User: The target is bacterial nitrous-oxide reductase: MGEPHYAQALPADVLKDKVAKIYPIEKNHHPDAVKSEKDARVERRGNEVHVYMTAIRSHFTPDNIEGIQVGDTVYFHVTNLEQDWDIPHGFAVFGSENAELLIMPGETKTLKWLPKKVGVYPFYCTDFCSALHQEMQGYVRVSEPGANVPISYGTGK

The starting minibinder is: GKSLFERLDEYAKEIPQMMSENPGSTGKLRQFFLFIGSPKKKRIAAVINVTQEGKKIEMEVDVIQESKLSKEDKEFVERVEKRVKEIIEEWKSQ

Computed backbone of the complex, before any changes:
């Protein structure tokens, strides 16, 4: 029989395991999820560029991306790493015409972007319900078609 | 004298909320990011894109989340836009 400090129907050690704290990311089975900031990355697959990004209060990782060119299709796979269940983050890229994400803690969502002009494009948190997201921004540099600048990216602060 | 982009970069340095960026390898585009808010709560309000091919100069202003800008912030963006246009015209007249 289990410990008497809670339910009488189950062994206490099984119930202790079931009350262990569960962070939102632990429930994420999304194939493009980024489970830790250290796993954030940018991968080129021909004309597709896949950005595996994390969002947590005060920053995105990566926060500075180069090596994209006009004609690429860019996929931002953004995972919210907040451990509290009530802190969402927004995500938008300037120039992506009304596309934006709202990503609940532990979720992964994807924004598809087809840059049409050379330039530096800010991306930013679109949810301003608290001061926690006020510094959440980054930049993507888009080069001329055929420039073939190597992919590079920064992890920020 | 100074190139158009050098003159615009100098102006941007006078404005704490303005940042100059050279995004391409051709030297034909310069971007100027305008920030609003306080140092701890700033966001990007607009991007001013200036393209130069010889004497042909184009300026495009992209305002980010315009409906969420205060009257004061909209006026700031407009003042910078006006000043950038003036600098371009002054440069052209030389």
């Amino acid at each position: 029989m289990g410990e008497p400090h809670y339910a009488q129907a189950l062994p206490a050690d099984v119930l202790k395991d079931k009350v262990a704290k569960i962070y939102p990311i632990e429930k994420n089975h999304h194939p493009d999820a980024v489970k830790s900031e250290k796993d954030a990355r940018v991968e080129r697959r021909g004309n597709e560029v896949h950005v595996y990004m994390t969002a947590i209060r005060s920053h995105f990782t990566p926060d500075n991306i180069e090596g994209i060119q006009v004609g690429d299709t860019v996929y931002f796979h953004v995972t919210n790493l907040e451990q509290d269940w009530d802190i969402p983050h927004g995500f938008a890229v300037f120039g992506s015409e009304n596309a934006e994400l709202l990503i609940m803690p532990g979720e992964t969502k994807t924004l598809k972007w087809l840059p049409k002009k050379v330039g530096v494009y800010p991306f930013y948190c679109t949810d301003f319900c608290s001061a926690l997201h006020q510094e959440m921004q980054g930049y993507v540099r888009v080069s001329e078609p055929g420039a073939n600048v190597p992919i590079s990216y920064g992890t920020g602060k | 004298g100074k190139s158009l982009f050098e003159r615009l970069d100098e102006y941007a340095k006078e404005i704490p909320q303005m940042m100059s960026e050279n995004p391409g390898s051709t030297g034909k585009l310069r971007q100027f990011f305008l920030f609003i808010g306080s140092p701890k709560k700033k966001r990007i309000a607009a991007v001013i894109n200036v393209t130069q091919e010889g004497k042909k100069i184009e300026m495009e202003v992209d305002v980010i989340q315009e409906s969420k800008l205060s009257k004061e912030d909209k006026e700031f963006v407009e003042r910078v836009e006006k000043r950038v246009k003036e600098i371009i015209e002054e440069w052209k007249s030389q």

Where do they meet?

Model: The binder's strands and loops cover the target's Phe94, Val120, Pro122 and Tyr124, with Lys117 and Arg141 offering salt bridges. All structures and outcomes here are a model's predictions, plausible but untested by experiment. Binder residues discussed are numbered below 90, target residues above.

User: The first variant changes binder strand residues Val47 to Met and Asp62 to Glu. Val47 grazes the target's Pro122, and Asp62 rests on Phe94. Is this predicted to improve on the start?

Model: Yes, and it becomes the working design. Both new residues pack on Phe94, and the binder's Ile44 gains a backbone hydrogen bond to Gln137, though Leu29 leaves Val118. Methionine's longer reach probably helps cover the aromatic ring, but neither substitution is tested alone.

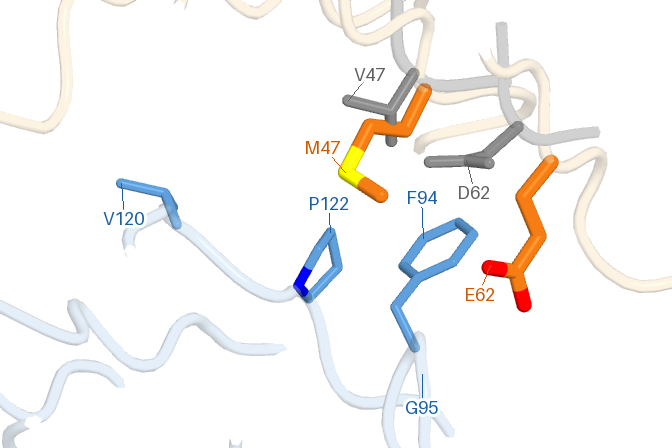
Val47 to Met and Asp62 to Glu near Phe94 and Pro122, with old side chains gray, new ones orange and target residues blue. These views use one predicted model apiece and draw its polar contacts as dashes; the discussion ignores those that don't recur across predictions.

User: Loop residue Ser25 barely reaches Glu144, and strand residue Glu60 forms a salt bridge with Lys117. How do Ser25 to Phe and Glu60 to Gln change predicted binding?

Model: They erode it badly, leaving no reliable placement. Neutral glutamine cannot keep the salt bridge, and phenylalanine may suit the acidic edge poorly.

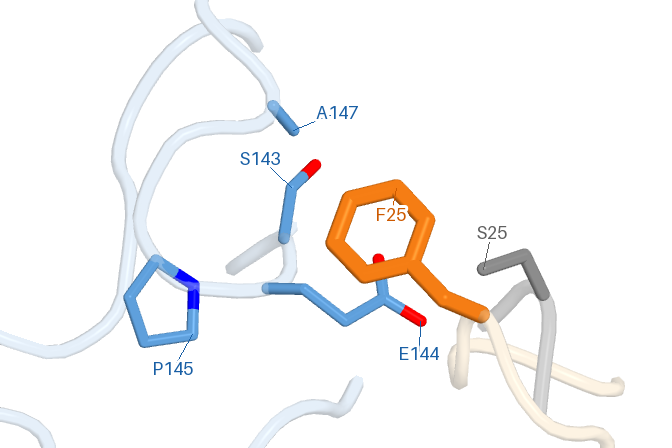
Ser25 to Phe, overlaid on the earlier pose near Glu144 and Pro145.

User: Gln31 lies against Gly119 and hydrogen-bonds to Val120's backbone, while Gln65 touches Thr126 and Phe128. Good or bad for predicted binding: Ser25 to Asn, Gln31 to Trp, Glu62 to Lys and Gln65 to Ser?

Model: Very bad, with no convincing complex. Tryptophan may crowd the target's backbone, though the charge reversal beside Phe94 or the shorter serine could also matter.

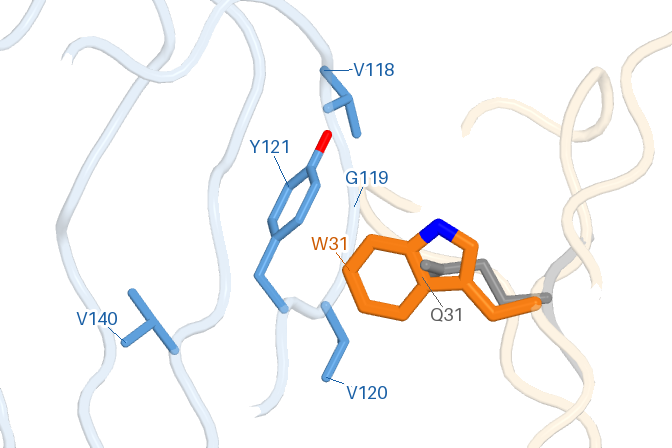
Gln31 to Trp, overlaid on the earlier pose near Gly119 and Val120.

User: Strand residue Ile44 packs on Phe94 and Pro122, and loop residue Lys68 on Phe128. Which way, if any, do Ile44 to Lys and Lys68 to Met move predicted binding?

Model: Sharply downward, and the pose becomes uncertain. Burying lysine's charge in a hydrophobic patch is a likely cost, although Met68 may contribute.

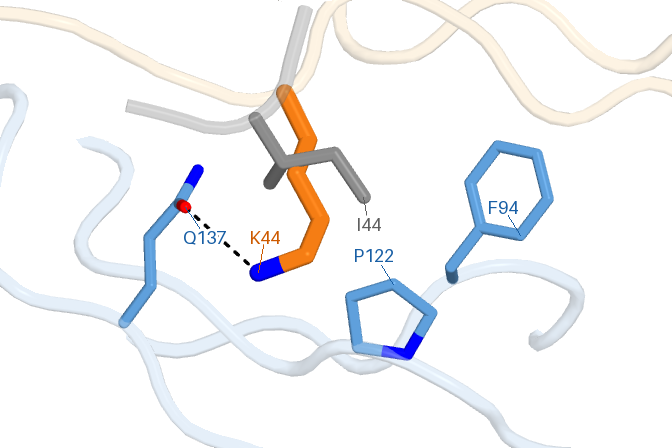
Ile44 to Lys beside Phe94, Pro122 and Gln137.

User: Glu21 pairs with Arg141, Pro23 sits on Gly119, and Lys41 touches Glu135. Are Glu21 to Gly, Pro23 to Glu, Ser25 to Val and Lys41 to Thr a predicted improvement?

Model: No, a large step backward, without a dependable pose. Glycine forfeits the salt bridge, and removing proline may loosen the loop.

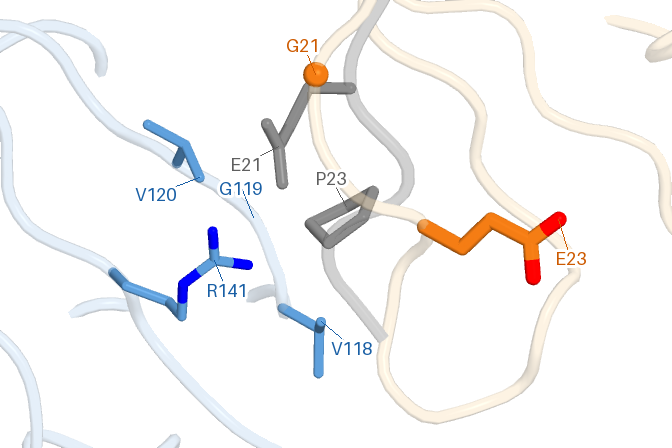
Pro23 to Glu and Glu21 to Gly, overlaid on the earlier pose near Gly119 and Arg141.

User: Strand residue Arg43 leans on Gln134, and Lys68 still meets Phe128. What do Arg43 to Thr and Lys68 to Arg do to predicted binding?

Model: They boost it, and both carry forward. Thr43 hydrogen-bonds to Gln134's backbone, and Arg68 to Cys125's. The binder's Gln65 trades Thr126 for Glu100, Lys41 pairs with Glu135, and Ile64 loses Phe94. The new backbone bonds plausibly anchor this side.

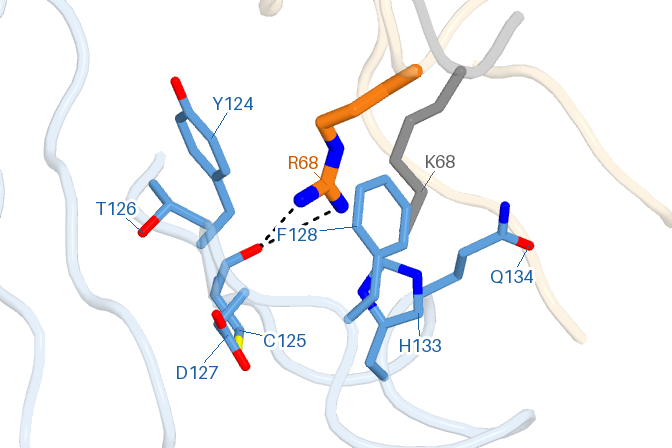
Lys68 to Arg near Cys125, Thr126, Phe128 and His133.

User: On the binder's strands, Leu29 skims Val118 and Gly119, and Ala46 skims Phe94. Are Leu29 to Asn and Ala46 to Phe expected to be good or bad?

Model: Very bad; the binder finds no clear position. Such light contacts explain little, so the changes may disturb its own fold.

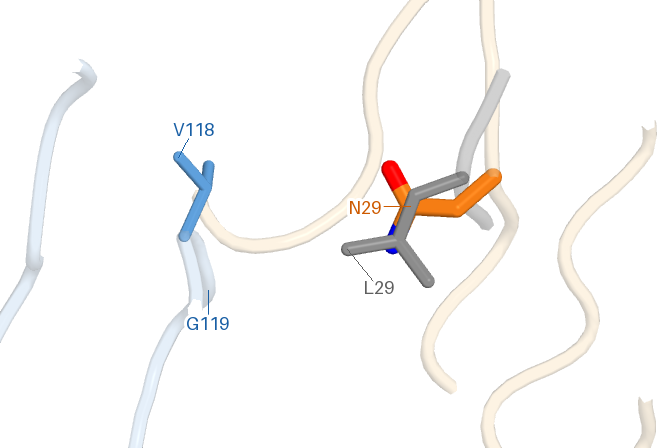
Leu29 to Asn, overlaid on the earlier pose near Val118 and Gly119.

User: Strand residue Val63 has no lasting target contact. Where does Val63 to Thr move predicted binding?

Model: Upward, giving a new working design. Thr63 only brushes Phe94, but the binder's Ile64 regains that ring and Ile44 reaches Tyr124. The benefit seems indirect, perhaps from better seating of these hydrophobic side chains.

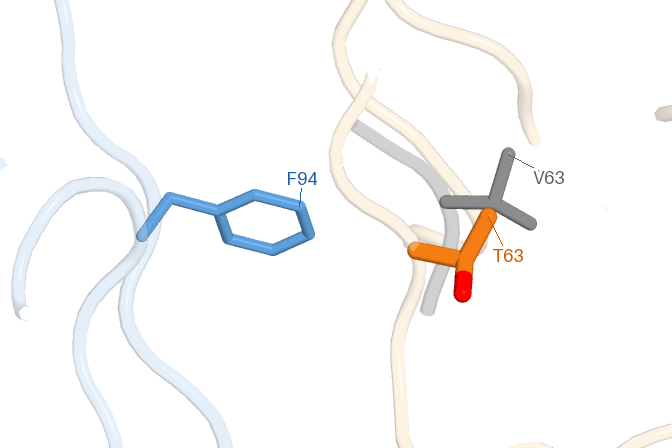
Val63 to Thr beside Phe94.

User: Next come Gly24 to Ser, Lys41 to Gly, Ile57 to Val and Val77 to Ile. In loops, Gly24 grazes Val118, and Lys41 now only grazes Leu132, Gln134 and Glu135. The others lack steady contacts. Is this predicted to beat the working design?

Model: Yes, and all four are kept. None holds onto the target, but Ile44 adds packing on Gln137 while Arg68 leaves Phe128. The contacts do not clearly explain the gain.

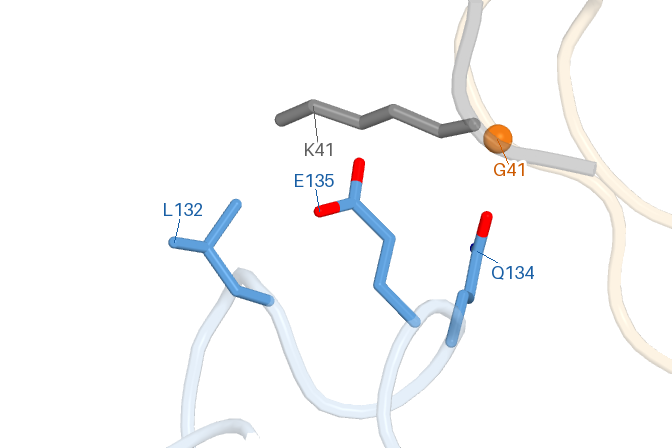
Lys41 to Gly near Leu132, Gln134 and Glu135.

User: Ile44 now touches Phe94, Pro122, Tyr124 and Gln137, Arg68 bonds to Thr126 and His133, and Pro23 remains on Gly119. How do Pro23 to Glu, Ile44 to Leu, Val57 to Ile and Arg68 to Lys affect predicted binding?

Model: They erode it severely. Leu44 keeps only Phe94 and Pro122, Lys68 loses His133, and Glu23 shifts to Val118. The backbone bonds from binder positions 42 and 44 to Gln137 vanish. Isoleucine's branching may suit this strand better, though its effect is not isolated.

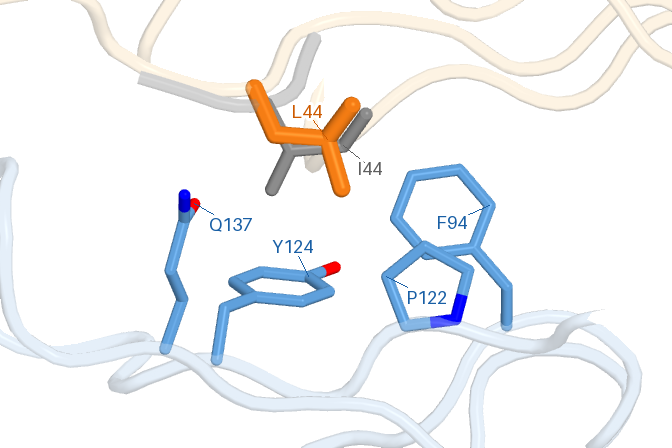
Ile44 to Leu among Phe94, Pro122, Tyr124 and Gln137.

User: Strand residue Phe33 covers Val120 and Pro122, and Glu60 still pairs with Lys117. Good or bad in the prediction: Phe33 to Ile and Glu60 to Trp?

Model: Very bad, with no trustworthy pose. Isoleucine probably covers less of the patch, and tryptophan cannot supply the negative charge.

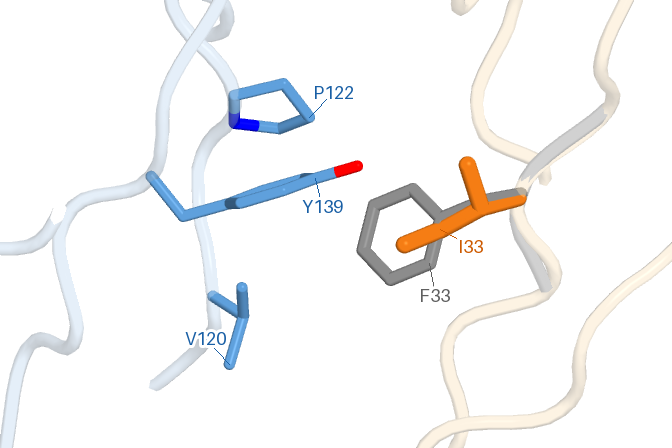
Phe33 to Ile, overlaid on the earlier pose near Val120, Pro122 and Tyr139.

User: Gln31 and Lys42 hydrogen-bond to Val120 and Gln137 respectively, Ala45 grazes Phe94, and Met47 packs on Phe94 and Tyr121. Which way do Gln31 to Tyr, Lys42 to Glu, Ala45 to Asp and Met47 to Leu move predicted binding?

Model: Far downward, with no settled arrangement. An aromatic at 31 may again be too bulky, and aspartate near Phe94 may be costly.

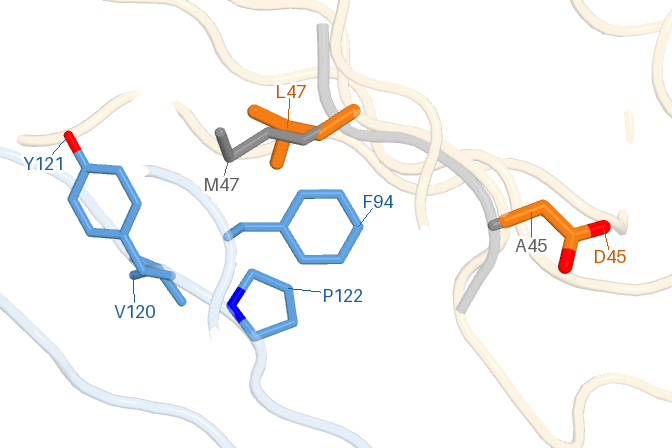
Met47 to Leu and Ala45 to Asp, overlaid on the earlier pose near Phe94 and Tyr121.

User: Thr26, Phe35 and Ser38 lightly touch Glu144, Gln137 and Gln134, respectively. Are Thr26 to Arg, Phe35 to Gln, Ser38 to Thr and Gly41 to Asn a predicted improvement?

Model: No, a step backward. Arg26 and Asn41 make only glancing contacts, and Gln35 and Thr38 no steady ones. Ile44 loses its packing on Tyr124 and Gln137, suggesting that changes at the rim can unseat the center.

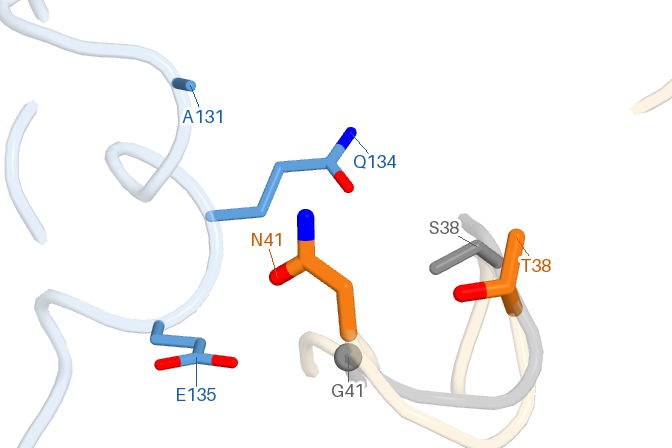
Gly41 to Asn and Ser38 to Thr near Ala131, Gln134 and Glu135.

User: Thr43 rests on Gln134, and loop residue Ile64 on Phe94 and Tyr124. How do Ser38 to Tyr, Thr43 to Tyr, Met47 to Val and Ile64 to Trp change predicted binding?

Model: They erode it greatly. Tyr43 and Trp64 keep those partners, but Tyr38 and Val47 have none. Ile44 trades Phe94 for Tyr139, and the backbone bonds to Gln137 disappear. New bonds to Arg141 and Glu144 apparently cannot offset the thinner packing on Phe94.

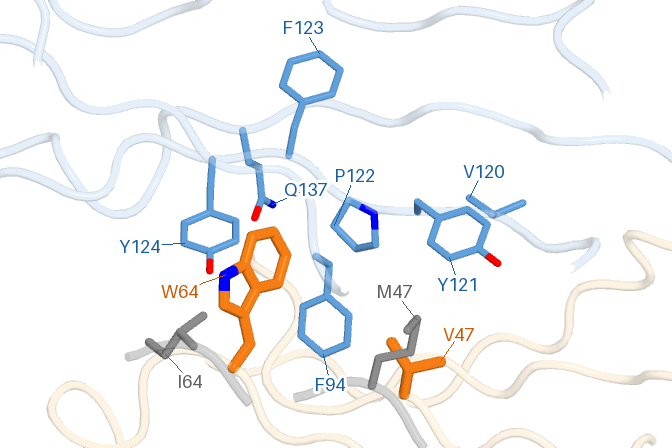
Ile64 to Trp and Met47 to Val near Phe94, Tyr121 and Tyr124.

User: Strand residues Met19 and Asn49 make no steady target contact. Good or bad for predicted binding: Met19 to Lys and Asn49 to Thr?

Model: Neither, so the working design stays. Both remain off the interface, which probably explains why, although the binder's Pro23 gains Val118 and Ser25 bonds to Glu144.

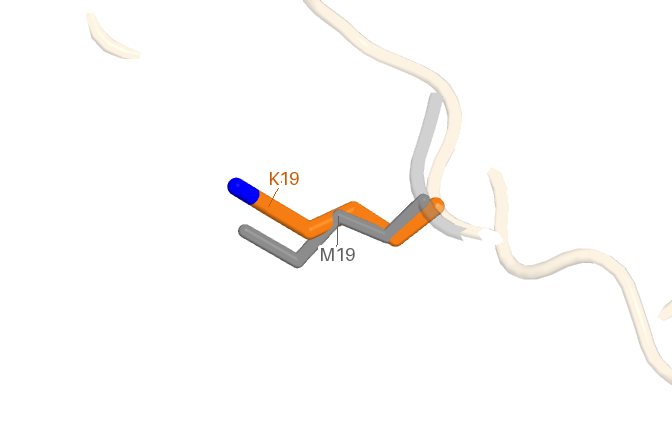
Met19 to Lys, with no target residue close enough to draw.

User: Which design is best overall, and what does this target want?

Model: The variant that introduced Ser24, Gly41, Val57 and Ile77, which also retains Thr43, Met47, Glu62, Thr63 and Arg68. It is predicted to bind far better than the start, with a confident interface: GKSLFERLDEYAKEIPQMMSENPSSTGKLRQFFLFIGSPKGKTIAAMINVTQEGKKVEMEVETIQESRLSKEDKEFIERVEKRVKEIIEEWKSQ

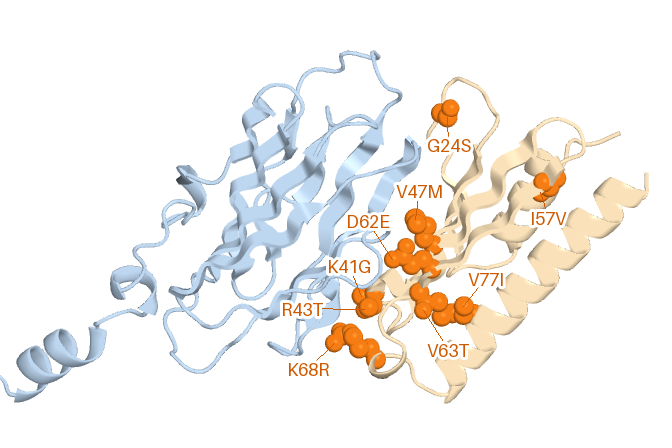
The whole final complex, with the target pale blue, the binder pale orange and side chains that differ from the start as orange spheres.

The predictions favor a hydrophobic center, with the binder's Phe33, Ile44, Met47 and Ile64 covering the target's Phe94 and the stretch from Val120 to Tyr124, aided by Glu62 and Thr63. Around it, they favor acidic Glu21 and Glu60 opposite Arg141 and Lys117, Pro23 on Gly119, and Thr43 on Gln134. Hydrogen bonds complete the rim: Gln31 to Val120, Gln65 to Glu100 and Tyr124, Arg68 to Thr126 and His133, and the backbone at 42 and 44 to Gln137.

They disfavor charge at 44, aromatics at 31, smaller side chains at 33 or 47, and losing either salt bridge. These warnings are tentative, since each comes from variants with several substitutions.